# Design review: a helical minibinder against keratin Hb1

The binder covered a mostly helical surface of the target, where leucine, valine and alanine side chains lay among charged ones. The target is annotated as keratin, type II cuticular Hb1, from Fructobacillus tropaeoli, and the sequence used may be a single domain of it.

Target sequence: MVDHEVAFYQKRVGQAKTTVELARTLADGLHAINDVANPDLQIDYQPVSLAEVKVAVVALEERGRSTKKRFEEIDHTEPASLLSQEKLVTEAVNQGLTAIHDAKTKQELKVALEQALVAIDGVAEPQLIKEFQPVSAADRKQAMDQVVAAGLQKK

Starting design, a three-helix minibinder of 94 residues: SEEKKIKKVKGILSTLEYLINFIEEEAEENKDKMSPEEKLQFVESAEAIFLILASEVQKYLEDLPEELKKEFYSQLERFLLFAERMFEEVERKS

The predicted pose of the binder on its target:
Amino acid sequence: MVDHEVAFYQKRVGQAKTTVELARTLADGLHAINDVANPDLQIDYQPVSLAEVKVAVVALEERGRSTKKRFEEIDHTEPASLLSQEKLVTEAVNQGLTAIHDAKTKQELKVALEQALVAIDGVAEPQLIKEFQPVSAADRKQAMDQVVAAGLQKK
Amino acid sequence: SEEKKIKKVKGILSTLEYLINFIEEEAEENKDKMSPEEKLQFVESAEAIFLILASEVQKYLEDLPEELKKEFYSQLERFLLFAERMFEEVERKS
Repeated sequence: MVDHEVAFYQKRVGQAKTTVELARTLADGLHAINDVANPDLQIDYQPVSLAEVKVAVVALEERGRSTKKRFEEIDHTEPASLLSQEKLVTEAVNQGLTAIHDAKTKQELKVALEQALVAIDGVAEPQLIKEFQPVSAADRKQAMDQVVAAGLQKK
Repeated sequence: SEEKKIKKVKGILSTLEYLINFIEEEAEENKDKMSPEEKLQFVESAEAIFLILASEVQKYLEDLPEELKKEFYSQLERFLLFAERMFEEVERKS
């Protein structure tokens, strides 16, 4: 059954003539393999495997690490803000790890990982130092008023 | 914003690449230690997690620059070829 599906997608890969056709065929193949590899899985209720936990932990930890690295690569961040936001990423990772290890079913693991990834992505980027912060509407108005005041004084 | 979507997708793709590297290395390190049933279970487990991450990219796929689309498709192909190899190994030994 699984062999049948793999052979089908190997043939389609060989027939693809463009990058778009190849990519569509591979995406279809992944969906089809997933369905065939789990034919009796009704069963988001099935117990989580040790391998699923291990792979999920790796994915989550790497997402946290790469997010913190991305924050560190932003120019002109305020150092205290960078540390604060990296700590929030670490906290999101740790909460996700707890949820992953508490998961008993495949559906619980999927939800735990998805929610953890959303939590990491929801951590705001560090603030920039003041010289590089976006100008607020209030700051813009204040600057304009000061220019007008300076011009009136020279008269 | 468009720039935020690109940054997010690049992060997901980096995570996918790291995950595929891990999956391939784990399978290679344990290839002589896994029964046919354990190999199938490992592929199934890796696929479940890989698809969670791949589904995130799929949400943005139509709007991605071609370079990022090609990177995503390359990662899909890499995982599919890994799965093919594992299934072939199981078939030969069963």

All structures and binding outcomes here were computed rather than measured. In each round, a script made substitutions in the best design so far, called the reference. Substituted positions always belong to the binder.

## Round 1: L51I/E56P/E77D/F79H

Predicted binding strength for L51I/E56P/E77D/F79H was far lower than for the starting design. Binder L51 and F79 had both rested against target L30. In a shifted pose, I51 met target A23 and L26 instead, while H79 and D77 had no steady partner. P56 lost the salt bridge from E56 to target R63, and proline may also have distorted helix 2.

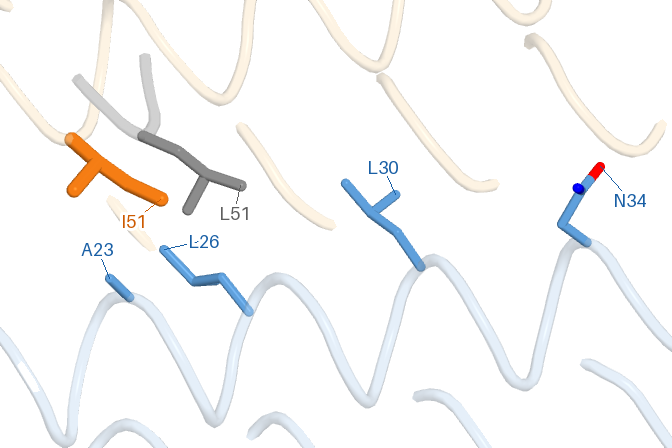
L51I is shown near target A23, L26 and L30, with the old side chain gray, the new one orange and target residues blue. Here and below, any dashes link polar atoms that lie close in one sampled model; the discussion ignores those that don't recur across predictions.

## Round 2: S45H/F79K

S45H/F79K seemed to hurt predicted binding badly. Binder S45 had hydrogen-bonded to target S49 and fitted against A51 and E52, while binder F79 had covered target L30. The variant could not be placed reliably. A bulky ring in a tight site and a charge beside a leucine were both plausible causes.

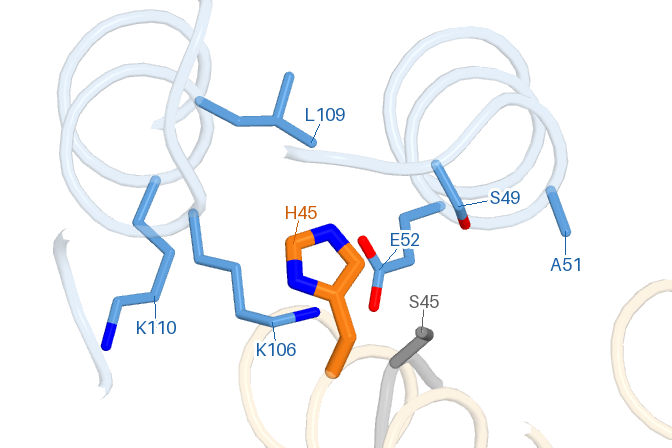
S45H is shown with target S49, A51 and E52.

## Round 3: F22M/I52H

The model suggested that F22M/I52H left affinity far lower than before. Binder F22 had lain against target K54 and V58, and binder I52 against target K110 and L113. No dependable pose emerged. Both sites offered hydrocarbon surface, including the lysine stems, which flexible methionine and polar histidine may have covered less well.

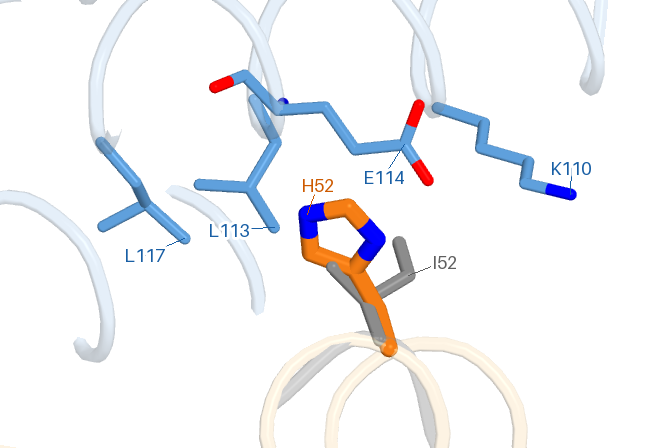
I52H is laid onto the earlier pose beside target K110, L113, E114 and L117.

## Round 4: K7R/E56Q

Following K7R/E56Q, the complex was predicted to be more stable. Binder K7 had only grazed target E125, whereas R7 formed a salt bridge with it, despite approaching the positive target R70. Binder E56 had paired with target R63 but sat near the negative D121. Neutral Q56 gave up both the attraction and the repulsion and settled against target L117. Either substitution could have improved the charge balance, and both entered the reference.

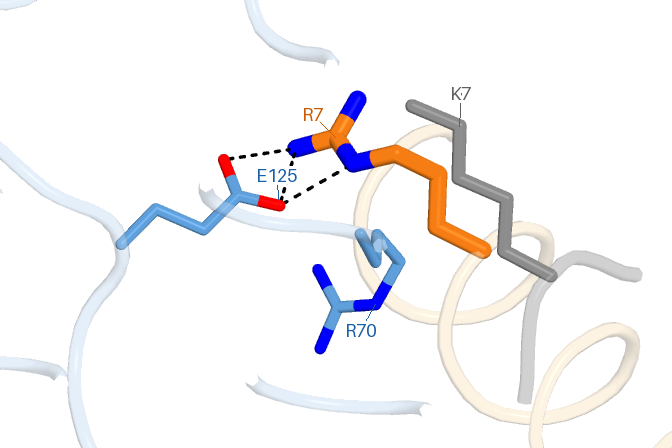
K7R is shown with target R70 and E125.

## Round 5: K8F/F50I/L51N/V90L

Modelled binding with K8F/F50I/L51N/V90L worsened sharply. In the reference, binder K8 had touched target D121 and binder L51 had touched target L30, while F50 and V90 had no steady contacts. The new placement was uncertain. Removing a positive charge beside an aspartate, or setting an amide against a leucine, may have been costly.

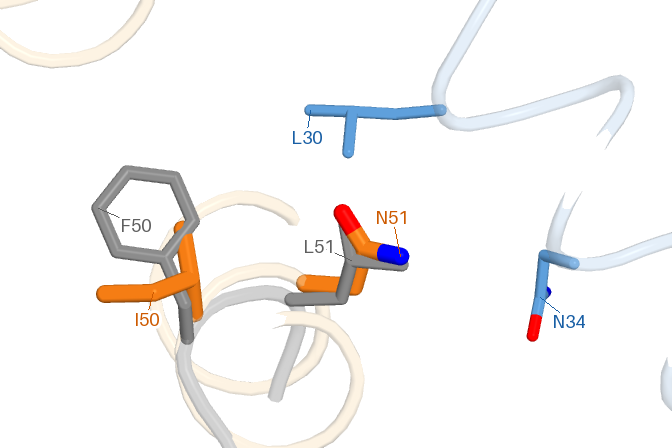
L51N and F50I are laid onto the earlier pose near target L30 and N34.

## Round 6: F42A/L80K

According to the structural model, F42A/L80K greatly decreased binding. A42 lost the glancing contact of F42 with target A51. Binder L80 had leaned on target L26, but K80 lay against target V20 in an altered pose. Lysine probably suited the nonpolar patch poorly, although losing the F42 ring could also have loosened the binder's fold.

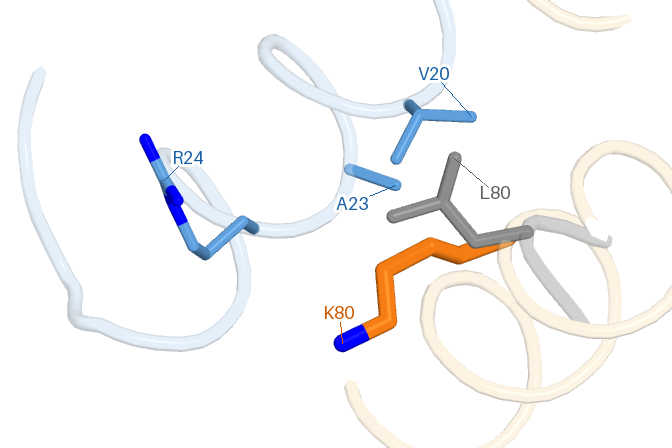
L80K is shown near target V20, A23 and R24, with the old binder laid onto the new pose.

## Round 7: I49A/L80A/E84D/V90K

Computed binding strength for I49A/L80A/E84D/V90K fell far below that of the reference. Binder I49 had nestled among target V55, A56 and L113, a site that A49 hardly reached. A80 lost target L26, D84 lost target V13, and position 90 remained without a partner. The pose moved, and binder L19 and I23 left target V55. Shortening several side chains probably removed too much packing.

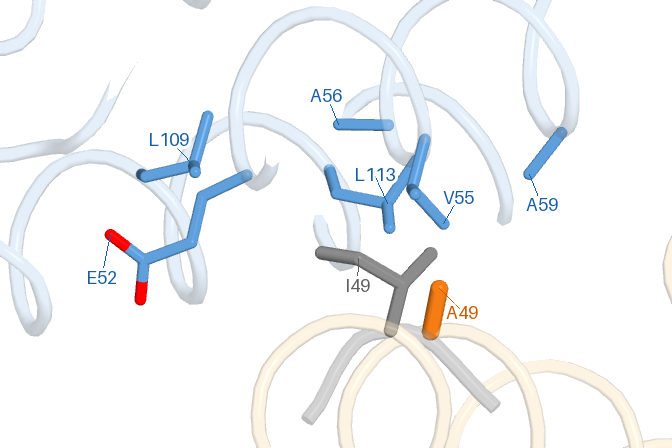
I49A is shown among target V55, A56 and L113.

## Round 8: F22L/L40F/Y73R/E77D

F22L/L40F/Y73R/E77D appeared to hurt predicted binding severely. Binder F22 had spanned target K54, V55 and V58. Binder Y73 had only brushed target A23, as E77 had target T19 and L26, and L40 had no steady contact. Loss of the F22 ring was a reasonable suspect, but without a reliable pose the cause stayed unresolved.

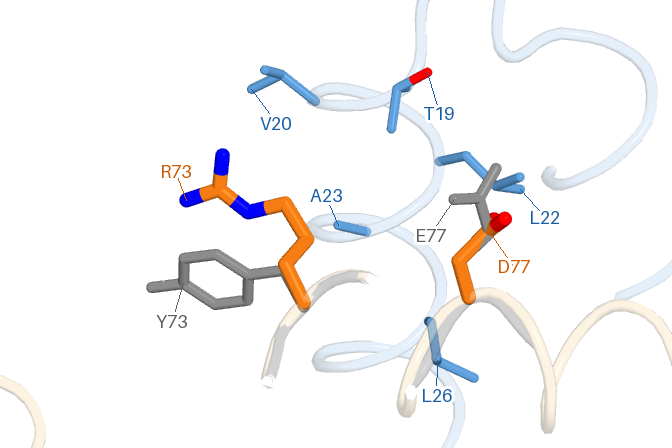
Y73R and E77D are laid onto the earlier pose near target T19, A23 and L26.

## Round 9: R7Y/Y18H

The model suggested that R7Y/Y18H left affinity much lower than before. Tyrosine could not reproduce the salt bridge from binder R7 to target E125, and histidine offered a smaller, more polar ring where Y18 had covered target V58 and E62. Either loss may have mattered, though the variant's own contacts could not be established.

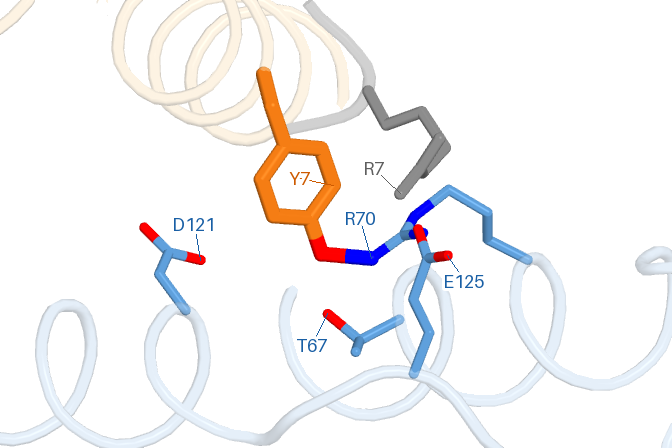
R7Y is shown with target R70, D121 and E125.

## Round 10: Y18F/L19F/I52M/E91A

Following Y18F/L19F/I52M/E91A, the modelled complex was far less stable. No pose was trustworthy. Binder L19 had fitted against target V55, V58 and A59, where phenylalanine may have been too large. Y18F removed a hydroxyl near target E62, and I52M removed branching beside target L113. Any benefit from deleting the E91 charge near target D3 was outweighed.

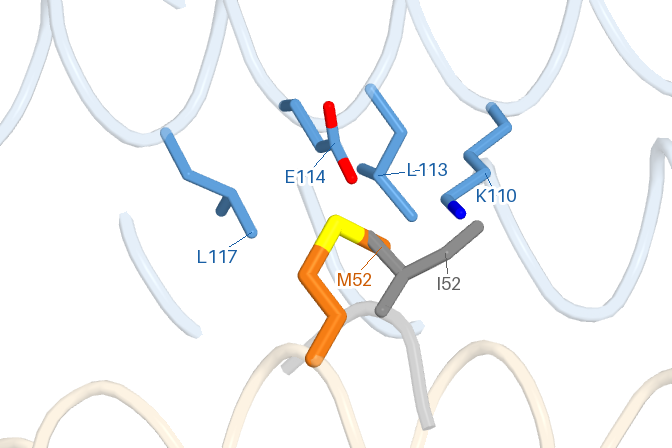
I52M is shown with target K110, L113, E114 and L117.

## Round 11: L19I/L53Q/E84R/F87Y

Predicted binding with L19I/L53Q/E84R/F87Y worsened greatly. All four original residues had touched the target: L19 at V55, V58 and A59, L53 at L117, E84 at V13, and F87 at V6 and Q10. Polar glutamine facing target L117 was one plausible mismatch, but the variant had no convincing placement to confirm it.

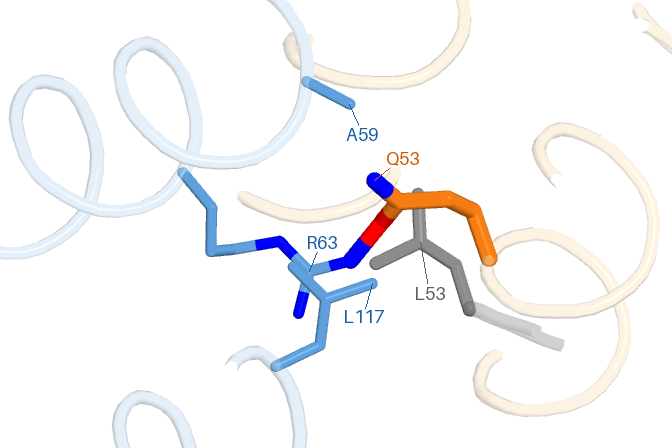
L53Q is shown with target A59, R63 and L117.

## Round 12: I12Q/S45A

According to the structural model, I12Q/S45A increased binding. Binder I12 had scarcely reached target R63 and D121, whereas Q12 hydrogen-bonded to D121, suggesting that an amide suited this charged patch. A45 gave up the hydrogen bond to target S49 but stayed against A51 and E52. Binder T15 and Q56 also gained hydrogen bonds to target R63. Both substitutions were carried forward.

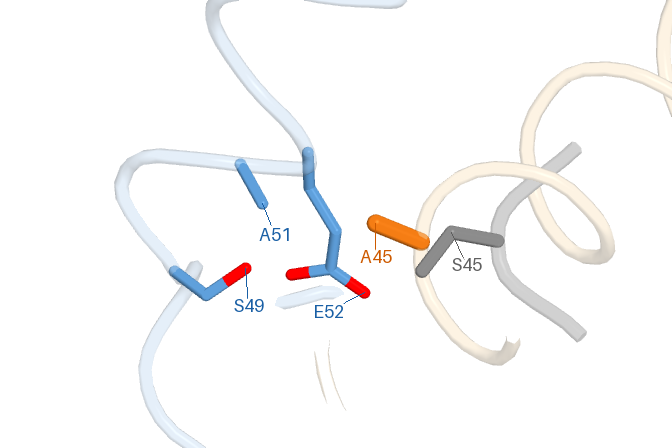
S45A is shown with target S49, A51 and E52.

## Round 13: K8H/A45V

Expected binding strength for K8H/A45V was far lower than for the reference. Locally, both residues gained contacts: H8 hydrogen-bonded to target D121, and V45 added target V55. However, the pose shifted, binder Q12 lost its bond to target D121, and binder L19 lost target V55. The new side chains may have displaced more useful partners.

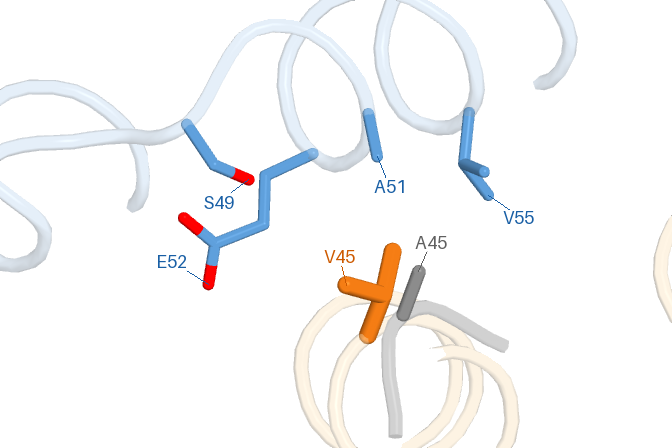
A45V is shown with target A51, E52 and V55.

## Round 14: S14D/F82W

S14D/F82W seemed roughly neutral for predicted binding. Neither position touched the target steadily before or after, and binder L76 left target L30 without evident cost. The reference was kept.

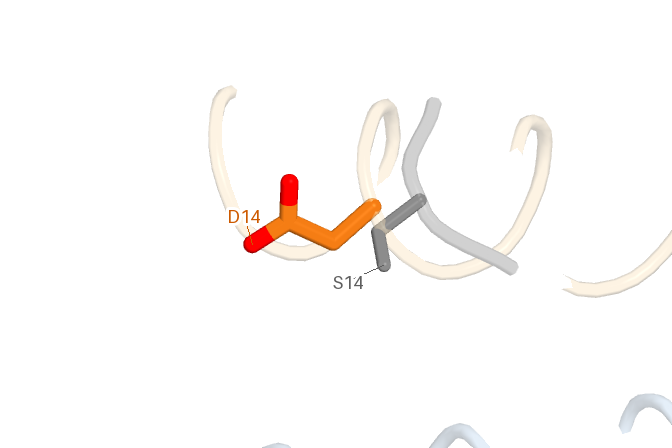
S14D is shown with no target residue close enough to draw.

## Round 15: A48V/I52V

The model suggested that A48V/I52V left affinity about where it was. Binder A48 had skimmed target E52, while V48 reached target K110. V52 kept the contacts of I52 with target K110 and L113 and added E114, which also paired with binder K59. Binder L51 lost target L30, perhaps offsetting these gains. Neither substitution was retained.

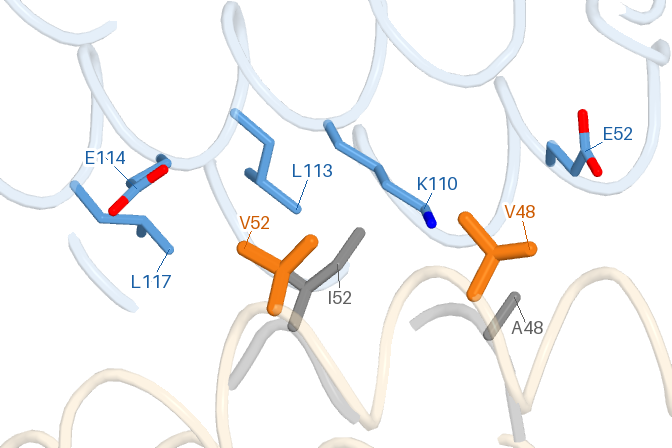
I52V and A48V are shown with target E52, K110, L113 and E114.

## Round 16: K4R/G11S/S14D/L19V

Following K4R/G11S/S14D/L19V, the complex was predicted to be more stable. The pose shifted, engaging helix 1 positions that had made little or no contact. R4 lay against target E125, S11 and D14 hydrogen-bonded to target S66, and D14 formed a salt bridge with target R70. V19 touched target A59, where L19 had touched V55. D14 had found no partner in round 14, so its contacts probably depended on the accompanying substitutions and the new pose. All four entered the reference.

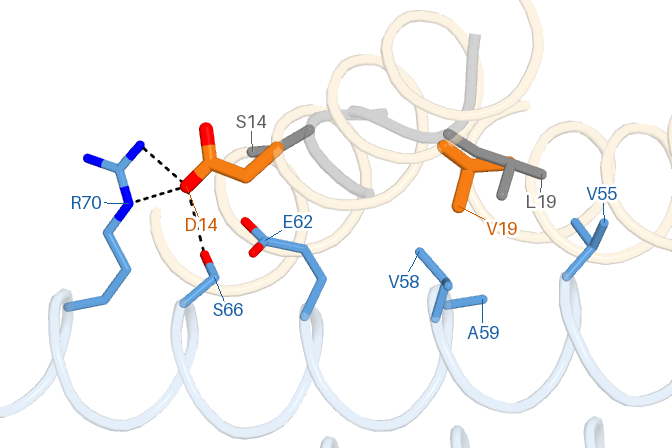
L19V and S14D are shown with target V55, A59, S66 and R70.

## Round 17: D14S/F22V

Computed binding with D14S/F22V worsened steeply. S14 lost the bonds to target S66 and R70 and only grazed E62. V22 kept target V58 but no longer reached K54, and the pose moved. Both a charge pair and aromatic packing had gone, so their costs could not be separated.

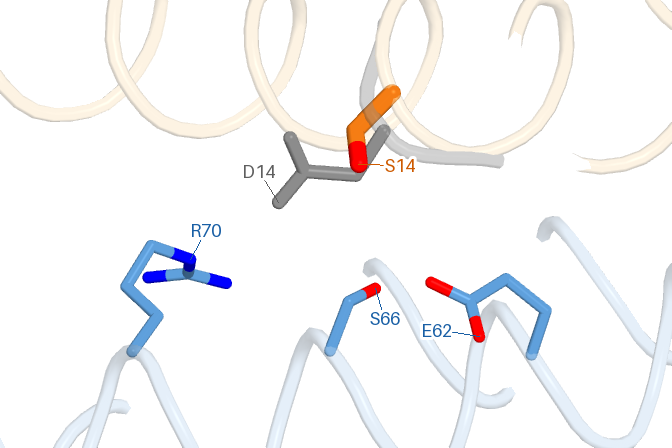
D14S is shown with target E62, S66 and R70.

## The resulting design: K4R/K7R/G11S/I12Q/S14D/L19V/S45A/E56Q

The best design came from round 16 and included the substitutions of rounds 4 and 12. It was predicted to bind far better than the starting design, with a confidently modelled interface.

Final sequence: SEERKIRKVKSQLDTLEYVINFIEEEAEENKDKMSPEEKLQFVEAAEAIFLILASQVQKYLEDLPEELKKEFYSQLERFLLFAERMFEEVERKS

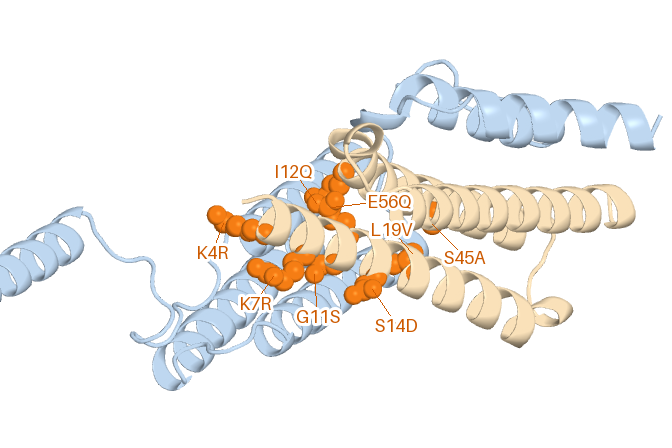
The final complex is shown with the target pale blue, the binder pale orange and side chains that differ from the start as orange spheres.

## What the predictions favored

Because substitutions always came in groups, preferences at single positions remain inferences. Along helix 1, the predictions favored polar side chains matched to the target's charged patch: arginine at 7 for target E125, glutamine at 12 for target D121, and serine at 11 with aspartate at 14 for target S66 and R70, provided the pose brought them within reach. Neutral binder T15 and Q56 supplied hydrogen bonds to target R63.

Elsewhere they favored closely fitted nonpolar packing. Binder Y18 and F22 placed aromatic rings over target V58. Binder I49 and I52 placed branched chains around target L113, with valine tolerated at 52 alongside A48V. Binder L53 met target A59, and binder L51, F79 and L80 gathered around target L26. Position 45 fared best with a small residue facing target A51 and E52.

The predictions disfavored variants that enlarged positions 19 or 45, removed the ring at 22, trimmed 49 and 80 to alanine, put polar or charged groups on the nonpolar patches, or introduced proline into helix 2.